The target is a carrier domain-containing protein from Alphaproteobacteria.

Target sequence: MTDLTEWACTFVEQIDPSFSVLGKEARLGENLFTSGRLDSMALMNLLLEAEAQFGFTFTPEAFQDRRLQTIRGLAEVVENLKSVA

Starting binder: SNLKEAFFKLAADQILFQQYVSPPLPEFTEENKKKIYEALEGESDEVKDKVEEGIEVLEESYEFYKENPDDEEKLMEYAFRLYKLFKEIVKLLQ

Co-folded model of the target and the binder:
Amino acid sequence: MTDLTEWACTFVEQIDPSFSVLGKEARLGENLFTSGRLDSMALMNLLLEAEAQFGFTFTPEAFQDRRLQTIRGLAEVVENLKSVA
Amino acid sequence: SNLKEAFFKLAADQILFQQYVSPPLPEFTEENKKKIYEALEGESDEVKDKVEEGIEVLEESYEFYKENPDDEEKLMEYAFRLYKLFKEIVKLLQ
């Protein structure tokens, strides 16, 4: 697990403690919005806090990536942004 | 807070709708706009100016969507503009 994935899991658990019942792979792969785990505001706050915490800025292209709705996908998008920079 | 319900929730819903077509697009009505202005009572001029920019983008994106519901590229441009404003306003309120 990367630092971002552990941070994001904690973020989600603080909003919905039942998230911790899921196994590790299930937590990383769950669509946080369509499952009802996070509402729209919580998802926006996750994204903007990730930018601040991990020192990156979404490009328009990265922001459009549907993988942002899973913790695994968010981590992949962020890793790609940092490696190109 | 009243700004959280009046502006931030609406902006977040519109961003996700335009970005992912997930929730139904909320209507942007004169009632919504009035509630935003009421929620701005007592906020700094800096916050008011930025939320006004957000109102303009919300109105523009809603009107564009009504006439161009299939123009995903342009709707995503609106979503990113709203996201940037969302972040700026959050920062001003800290």
């Amino acid at each position: 697990m990367t630092d971002l994935t552990e941070w994001a899991c904690t973020f989600v658990e603080q909003i919905d403690p039942s998230f911790s019942v899921l196994g590790k792979e299930a937590r990383l792969g769950e669509n946080l919005f369509t499952s009802g785990r996070l509402d729209s505001m919580a998802l926006m706050n996750l994204l903007l806090e990730a930018e601040a915490q991990f020192g990156f800025t979404f490009t328009p292209e990265a922001f459009q990536d549907r993988r942002l709705q899973t913790i695994r996908g968010l981590a992949e998008v962020v890793e790609n942004l940092k490696s190109v920079a | 807070s009243n700004l959280k319900e009046a502006f931030f929730k609406l902006a977040a819903d519109q961003i996700l709708f335009q970005q992912y077509v997930s929730p139904p697009l909320p209507e942007f009505t004169e009632e919504n706009k009035k509630k935003i202005y009421e929620a701005l009572e007592g906020e700094s001029d800096e916050v008011k100016d930025k939320v006004e920019e957000g109102i303009e983008v919300l109105e523009e994106s809603y009107e564009f969507y009504k006439e161009n519901p299939d123009d995903e590229e342009k709707l995503m441009e609106y979503a990113f503009r709203l996201y940037k404003l969302f972040k700026e306003i959050v920062k001003l309120l800290q």

All structures and outcomes here are computed rather than measured, and come from assessing the interface of predicted complexes.

## Round 1: M76L+F80V

In the binder's fourth helix, Met76 touches target Gln64, and Phe80 lies against target Phe58, Thr59, Pro60 and Phe63. The binder is altered by M76L+F80V, and its predicted grip loosens. Leu76 still meets Gln64, but Val80 reaches only Pro60. Losing the ring's broad coverage is the likelier cause, though neither mutation is tested alone. The starting design remains the current lead.

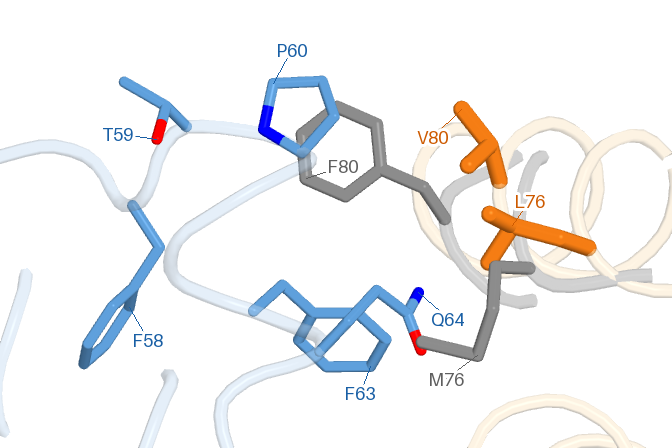
M76L+F80V beside target Phe58, Pro60, Phe63 and Gln64, with old side chains gray, new ones orange and target residues blue. Dashes in these pictures mark polar contacts in a single prediction; the text follows the consensus of the predictions, so the two can differ.

## Round 2: M76H

Binder Met76, which rests on target Gln64, becomes histidine. Carrying M76H, the binder forms a stronger predicted interaction than the current lead. His76 touches the same residue, so the contacts alone do not explain the gain, although a polar ring may suit the glutamine amide. M76H is carried forward.

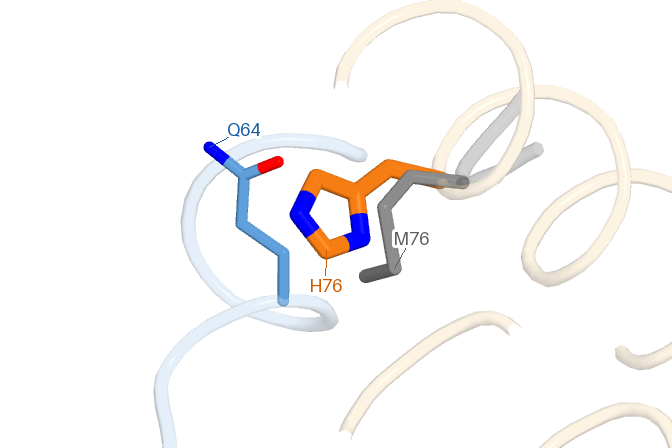
M76H beside target Gln64.

## Round 3: F80V+Y83F

Binder Phe80 covers the target patch around Pro60. Binder Tyr83 touches target Met44, Leu47, Leu48, Glu51, Phe58 and Phe63, and hydrogen-bonds to Glu51 and the Leu48 backbone. I'd call F80V+Y83F a heavy loser for predicted binding. Val80 keeps only Pro60, while Phe83 loses the hydrogen bonds and its contact with Glu51 and Phe58. Reduced packing and the missing hydroxyl may both contribute.

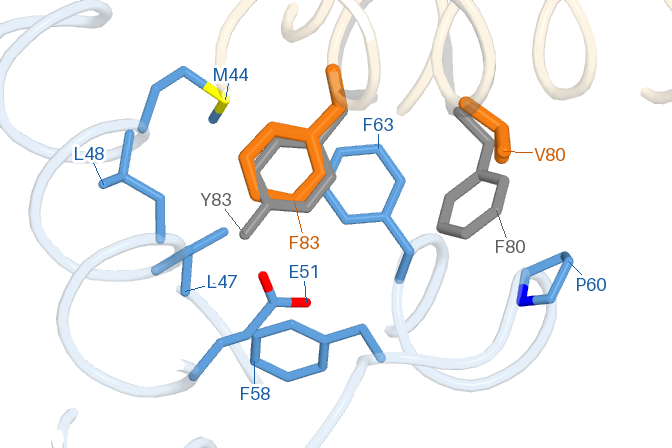
F80V+Y83F among target Leu48, Glu51, Phe58, Pro60 and Phe63.

## Round 4: D13T+Y83L

Binder Asp13 hydrogen-bonds to target Ser40, and binder Tyr83 fills the largely hydrophobic site beside target Glu51. With D13T+Y83L applied, binding is predicted to be greatly reduced. Thr13 preserves the Ser40 bond, but Leu83 touches only target Met44 and Phe63. That points toward position 83, where leucine lacks tyrosine's reach and polar tip.

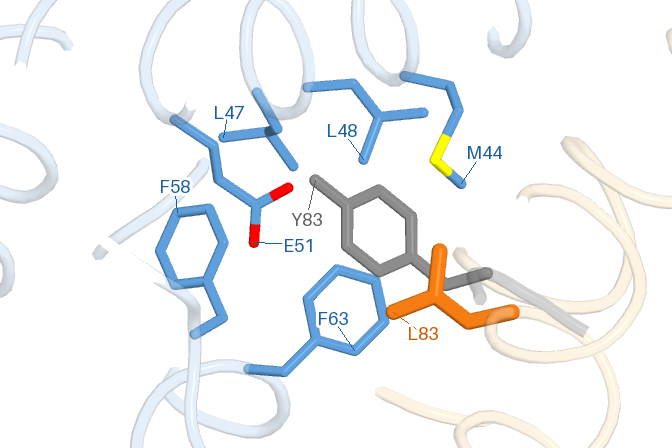
Y83L among target Met44, Leu48, Glu51 and Phe63.

## Round 5: L16F+H76Q

Binder Leu16 contacts target Phe33, Ser40, Leu43 and Met44, while binder His76 contacts target Gln64. The binder is altered by L16F+H76Q, and its modelled grip stays about as it was. Phe16 adds target Leu47 and Gln76 keeps Gln64, but binder Tyr83 loses its bond to the target Leu48 backbone. Gains and losses may cancel, and the pair is not kept.

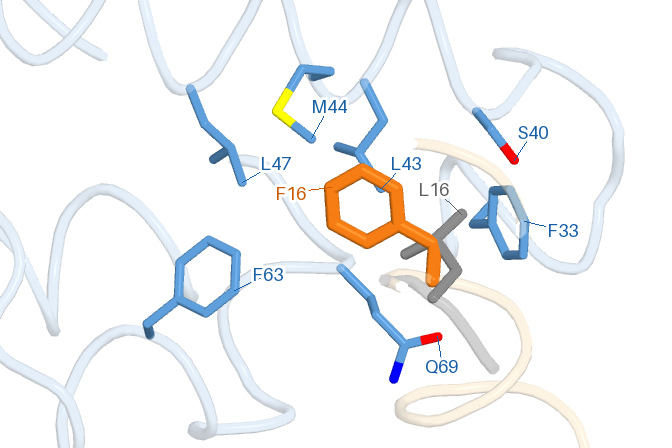
L16F among target Phe33, Ser40, Leu43, Met44 and Leu47.

## Round 6: F86A

Binder Phe86 leans on target Met44 and Leu48. Carrying F86A, the binder forms a predicted interaction that roughly matches the current lead's. Ala86 only grazes Met44, while binder Ala12 picks up contact with that methionine. The ring appears dispensable, perhaps because other contacts compensate. The current lead is unchanged.

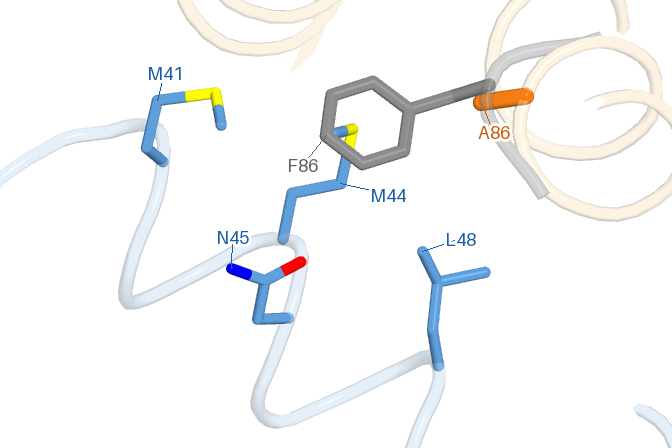
F86A near target Met44 and Leu48.

## Round 7: A12R+P23W

Ala12, in the binder's first helix, sits against target Ser40 and Met41. Pro23, in the following loop, has no lasting target contact. I'd call A12R+P23W a major loser for computed binding. Arg12 keeps only Ser40, Trp23 finds no stable partner, and binder Asp13 loses its Ser40 bond. Arginine probably crowds a close approach between the chains, though the loop mutation could also matter.

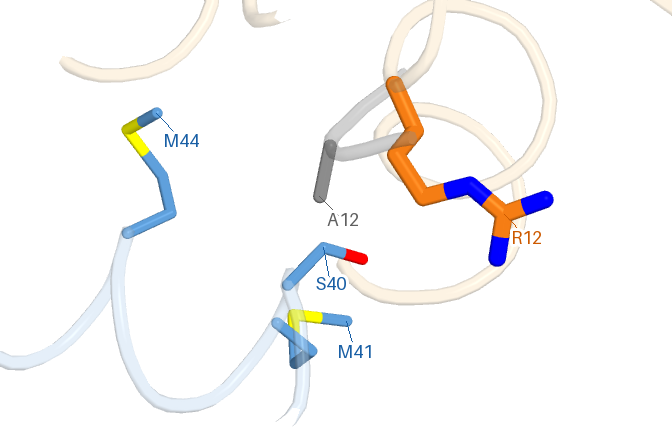
A12R near target Ser40, Met41 and Met44.

## Round 8: K9M

Binder Lys9 lies along target Met41. With K9M applied, binding is expected to be reduced. Met9 scarcely reaches Met41, and binder Ala12 trades that residue for target Met44. Extra hydrophobicity does not ensure better packing, and lysine's shape or charge may fit this spot better.

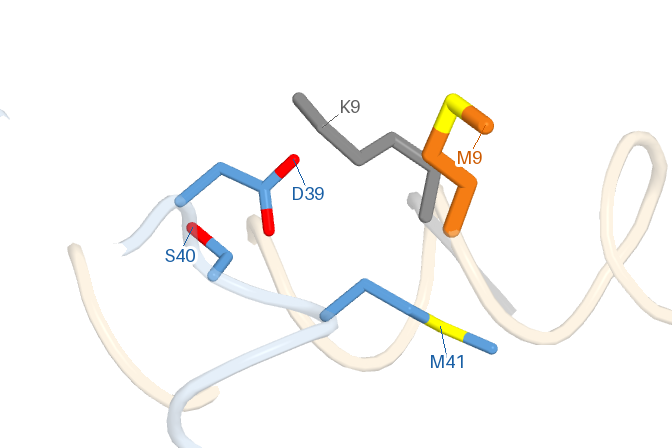
K9M near target Asp39, Ser40 and Met41.

## Round 9: F8Y+K9E

Binder Phe8 and Lys9 both touch target Met41. The binder is altered by F8Y+K9E, and its predicted grip loosens sharply. Tyr8 holds on to Met41, but Glu9 hardly meets it. The new negative charge may also be unwelcome near target Asp39, though this round cannot separate the mutations.

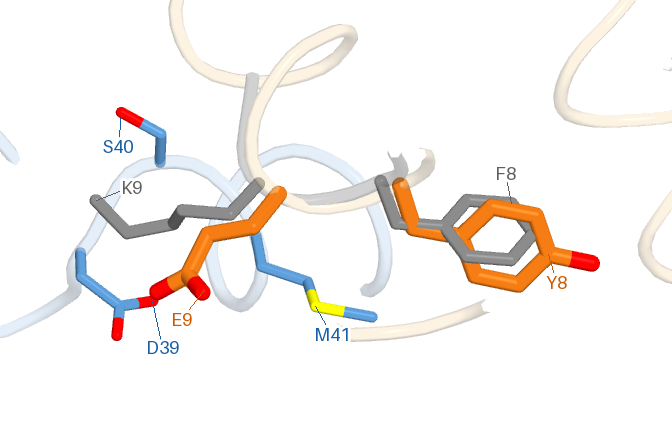
F8Y+K9E near target Asp39, Ser40 and Met41.

## Round 10: L16A+H76Q

Binder Leu16 spans target Phe33, Ser40, Leu43 and Met44, and binder His76 meets target Gln64. Carrying L16A+H76Q, the binder forms a modelled interaction about equal to the current lead's. Ala16 retains only Phe33, and Gln76 stays on Gln64. Binder Tyr20 gains contact with Phe33 and Leu43, possibly covering for the lost leucine. Neither mutation is kept.

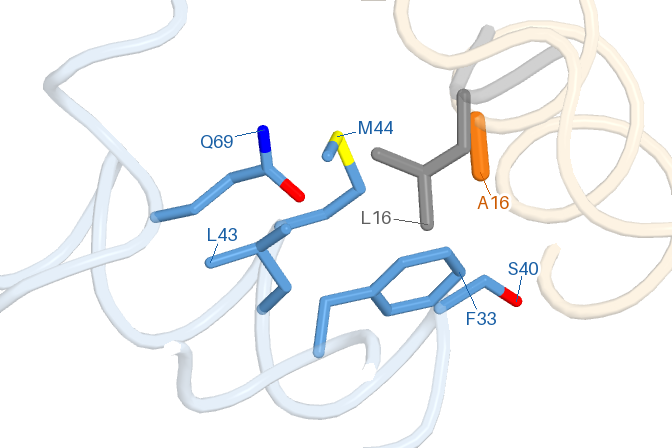
L16A among target Phe33, Ser40, Leu43 and Met44.

## Round 11: A12N+D13T

Binder Ala12 nestles against target Ser40 and Met41, and binder Asp13 hydrogen-bonds to that serine. I'd call A12N+D13T a big loser for predicted binding. Asn12 loses Met41, and Thr13 makes no persistent contact. Since threonine keeps the bond in round 4, I suspect that the larger residue at position 12 disturbs the fit.

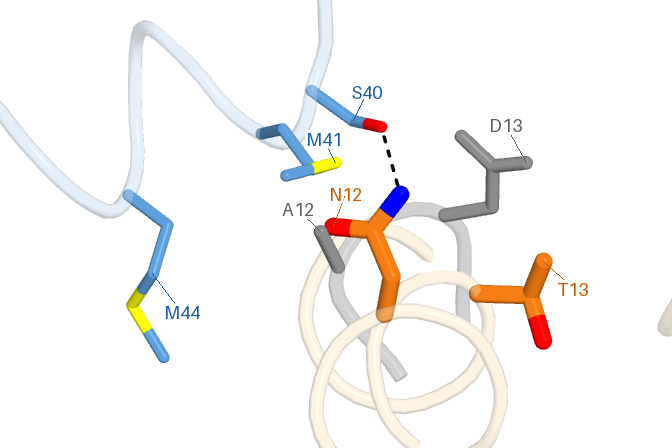
A12N+D13T near target Ser40, Met41 and Met44.

## Round 12: Q19F+Y83V

Binder Gln19 touches target Phe63 and hydrogen-bonds to its backbone, while binder Tyr83 reaches from Phe63 across to target Leu48 and Glu51. With Q19F+Y83V applied, computed binding is reduced. Phe19 contacts target Phe63 and Gln64 without the bond, and Val83 retains only Phe63. Both positions give up hydrogen bonds, so either could be responsible.

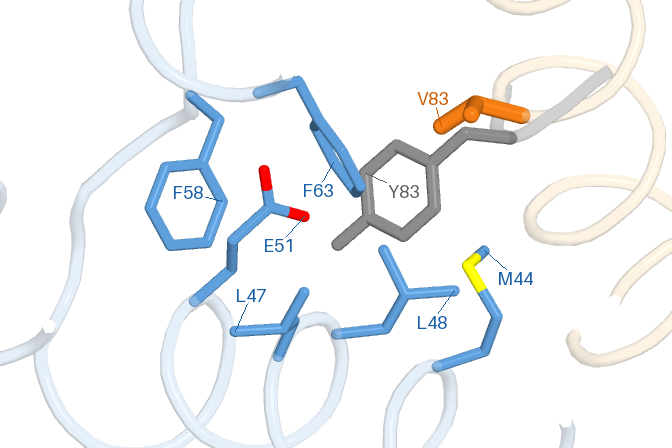
Y83V among target Leu48, Glu51, Phe58 and Phe63.

## Round 13: F8Y

Binder Phe8 rests on target Met41. The binder is altered by F8Y alone, and its predicted grip loosens. Tyr8 still touches Met41, so the contacts offer no explanation, although a hydroxyl may be costly in a nonpolar setting. The larger drop in round 9 suggests that K9E adds harm of its own.

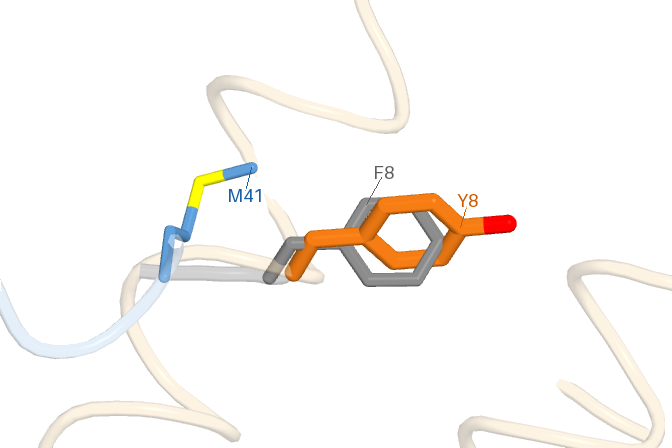
F8Y beside target Met41.

## Round 14: Y20Q

Binder Tyr20 lies against target Arg66 and Gln69. Carrying Y20Q, the binder forms a predicted interaction on a par with the current lead's. Gln20 exchanges that packing for a backbone hydrogen bond with Arg66, apparently an even trade. Tyr20 stays.

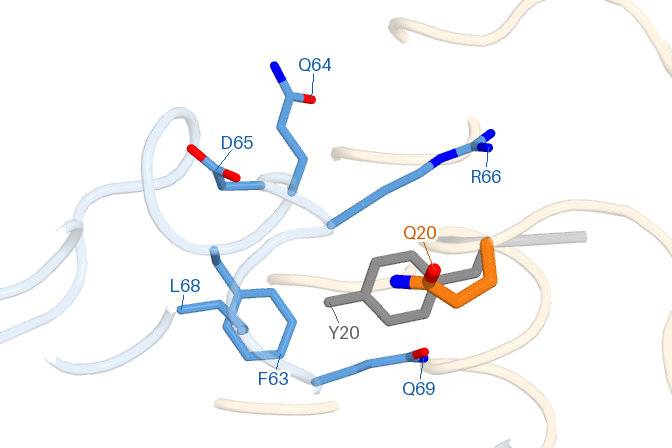
Y20Q near target Asp65, Arg66 and Gln69.

## Round 15: Q19N+S22E

Binder Gln19 contacts target Phe63 and bonds to its backbone, while binder loop residue Ser22 has no regular partner. I'd call Q19N+S22E a winner for predicted binding. Asn19 keeps the bond and now rests on target Gln64, and Glu22 reaches target Phe33. Binder Tyr20 gains a bond to the Phe63 backbone and contact with target Asp65. The shorter amide may let this region settle closer, but the credit belongs to the pair, and both are carried forward.

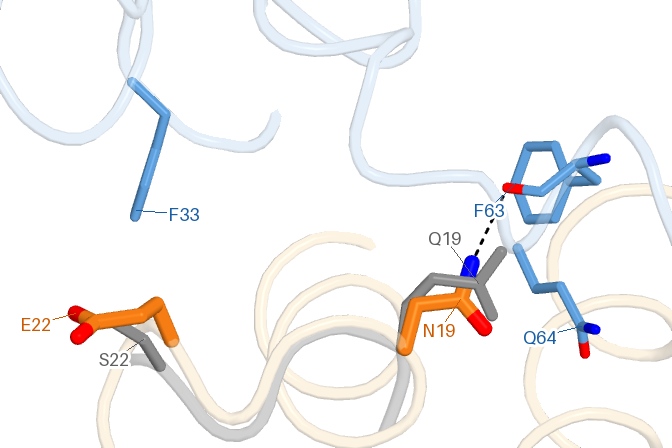
Q19N+S22E near target Phe33, Phe63 and Gln64.

## Round 16: D13A+Y20F

Binder Asp13 bonds to target Ser40, and binder Tyr20 now bonds to the backbones of target Phe63 and Asp65. With D13A+Y20F applied, binding is predicted to be reduced. Ala13 merely brushes Ser40, while Phe20 keeps its packing but loses those bonds. Removing the polar groups is the likely cost, in unknown shares.

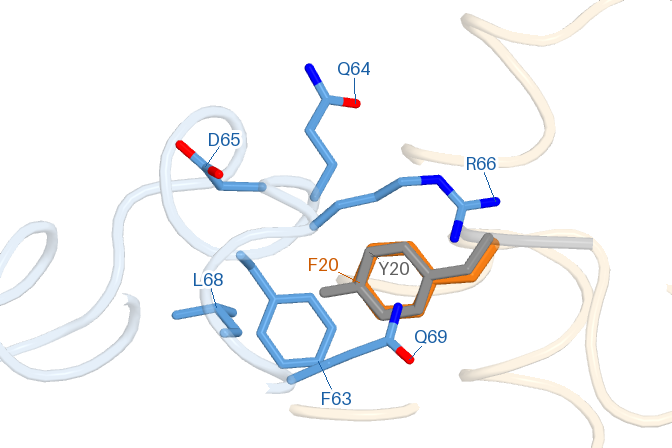
Y20F near target Phe63, Asp65, Arg66 and Gln69.

## Round 17: H76F

In the current lead, binder His76 both touches target Gln64 and hydrogen-bonds to it. The binder is altered by H76F, and its modelled grip loosens. Phe76 keeps the contact but cannot make the bond. Binder Asn19 and Tyr20 also lose their bonds to target Phe63 and Asp65, respectively. Histidine's value therefore seems to lie in its polarity more than its ring.

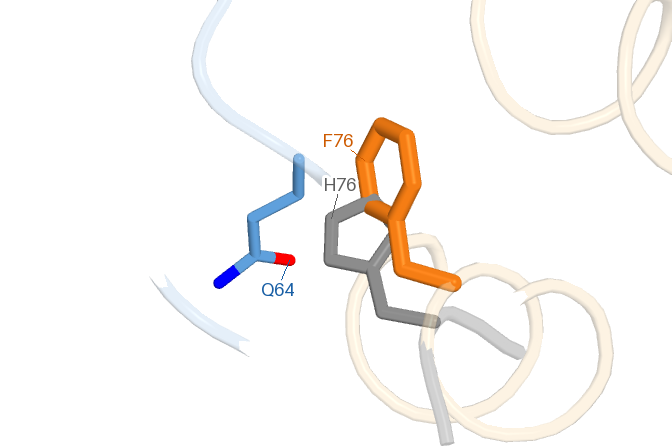
H76F beside target Gln64.

## Round 18: L16V+P23G

Binder Leu16 touches target Phe33, Ser40, Leu43 and Met44, and binder Pro23 now also meets Phe33. Carrying L16V+P23G, the binder forms a stronger predicted interaction than the current lead. Val16 keeps only Phe33 and Ser40, and Gly23 has no stable contact. Binder Tyr20 loses its bond to target Asp65 but gains target Leu43, Leu68 and a backbone bond with Gln69. A smaller neighbor, a more flexible loop or both may let the tyrosine seat better. The pair is carried forward.

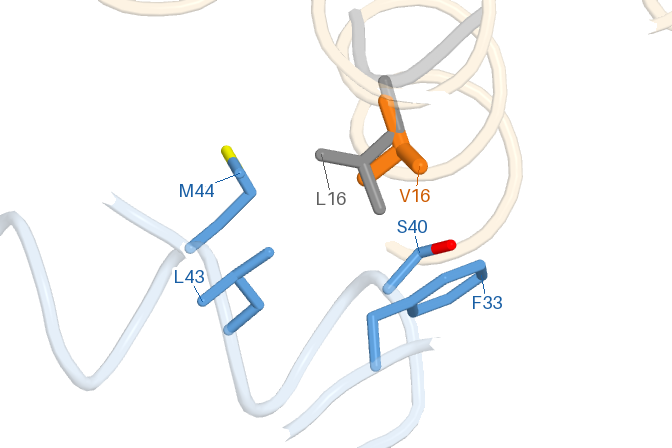
L16V among target Phe33, Ser40, Leu43 and Met44.

## Round 19: A12L+V16F

Binder Ala12 contacts target Ser40, Met41 and Met44, and binder Val16 contacts target Phe33 and Ser40. I'd call A12L+V16F a severe loser for predicted binding. Leu12 keeps the same partners and Phe16 adds target Leu43 and Met44, but binder Ile15 loses Met44 and binder Tyr20 loses target Leu43 and Asp65. The added bulk seems to displace useful neighbors. Phe16 is tolerated in round 5, on an earlier lead, so Leu12 is the stronger suspect.

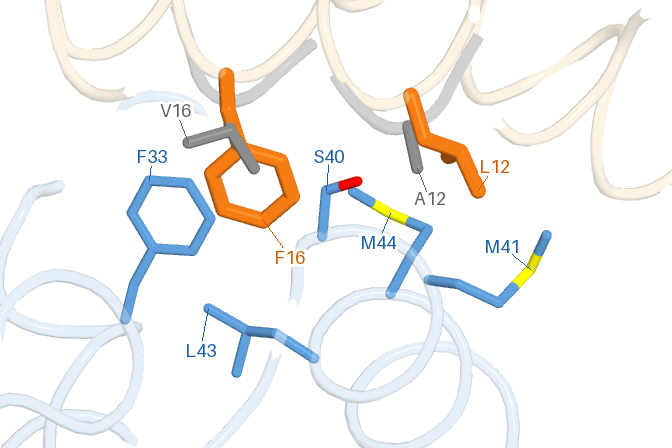
A12L+V16F among target Phe33, Ser40, Met41, Leu43 and Met44.

## The best design

The lead from round 18 is the best overall. It carries L16V+Q19N+S22E+P23G+M76H and is predicted to bind far better than the start, with a confidently modelled interface.

Final binder: SNLKEAFFKLAADQIVFQNYVEGPLPEFTEENKKKIYEALEGESDEVKDKVEEGIEVLEESYEFYKENPDDEEKLHEYAFRLYKLFKEIVKLLQ

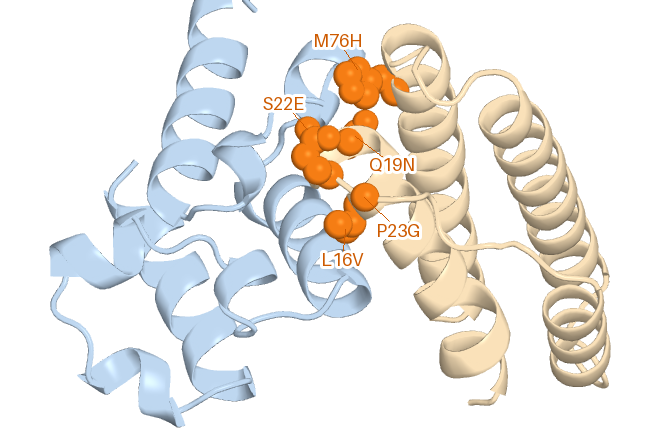
The final complex, with the target pale blue, the binder pale orange and the side chains that differ from the start as orange spheres.

## What the target wants

On the binder's fourth helix, the predictions favor large aromatics at 80 and 83. Phe80 covers the target patch around Pro60, while Tyr83 combines hydrophobic packing with hydrogen bonds to target Glu51 and the Leu48 backbone. Every design that trims either fares worse, always with a second mutation present. Position 76 favors polar histidine over methionine or phenylalanine opposite target Gln64, whereas the ring at 86 appears optional.

On the first helix, the predictions favor Phe8 and Lys9 near target Met41, a tiny residue at 12, and a hydrogen-bonding side chain at 13 for target Ser40. Position 16 tolerates several sizes, with valine doing best alongside Gly23. Binder Asn19 and Tyr20 bond to the target Phe63 backbone, and binder Glu22 ends in a salt bridge with target Arg66.

The predictions argue against bulk at binder position 12, a hydroxyl at 8, methionine or glutamate at 9, and replacing hydrogen-bonding groups with purely hydrophobic ones.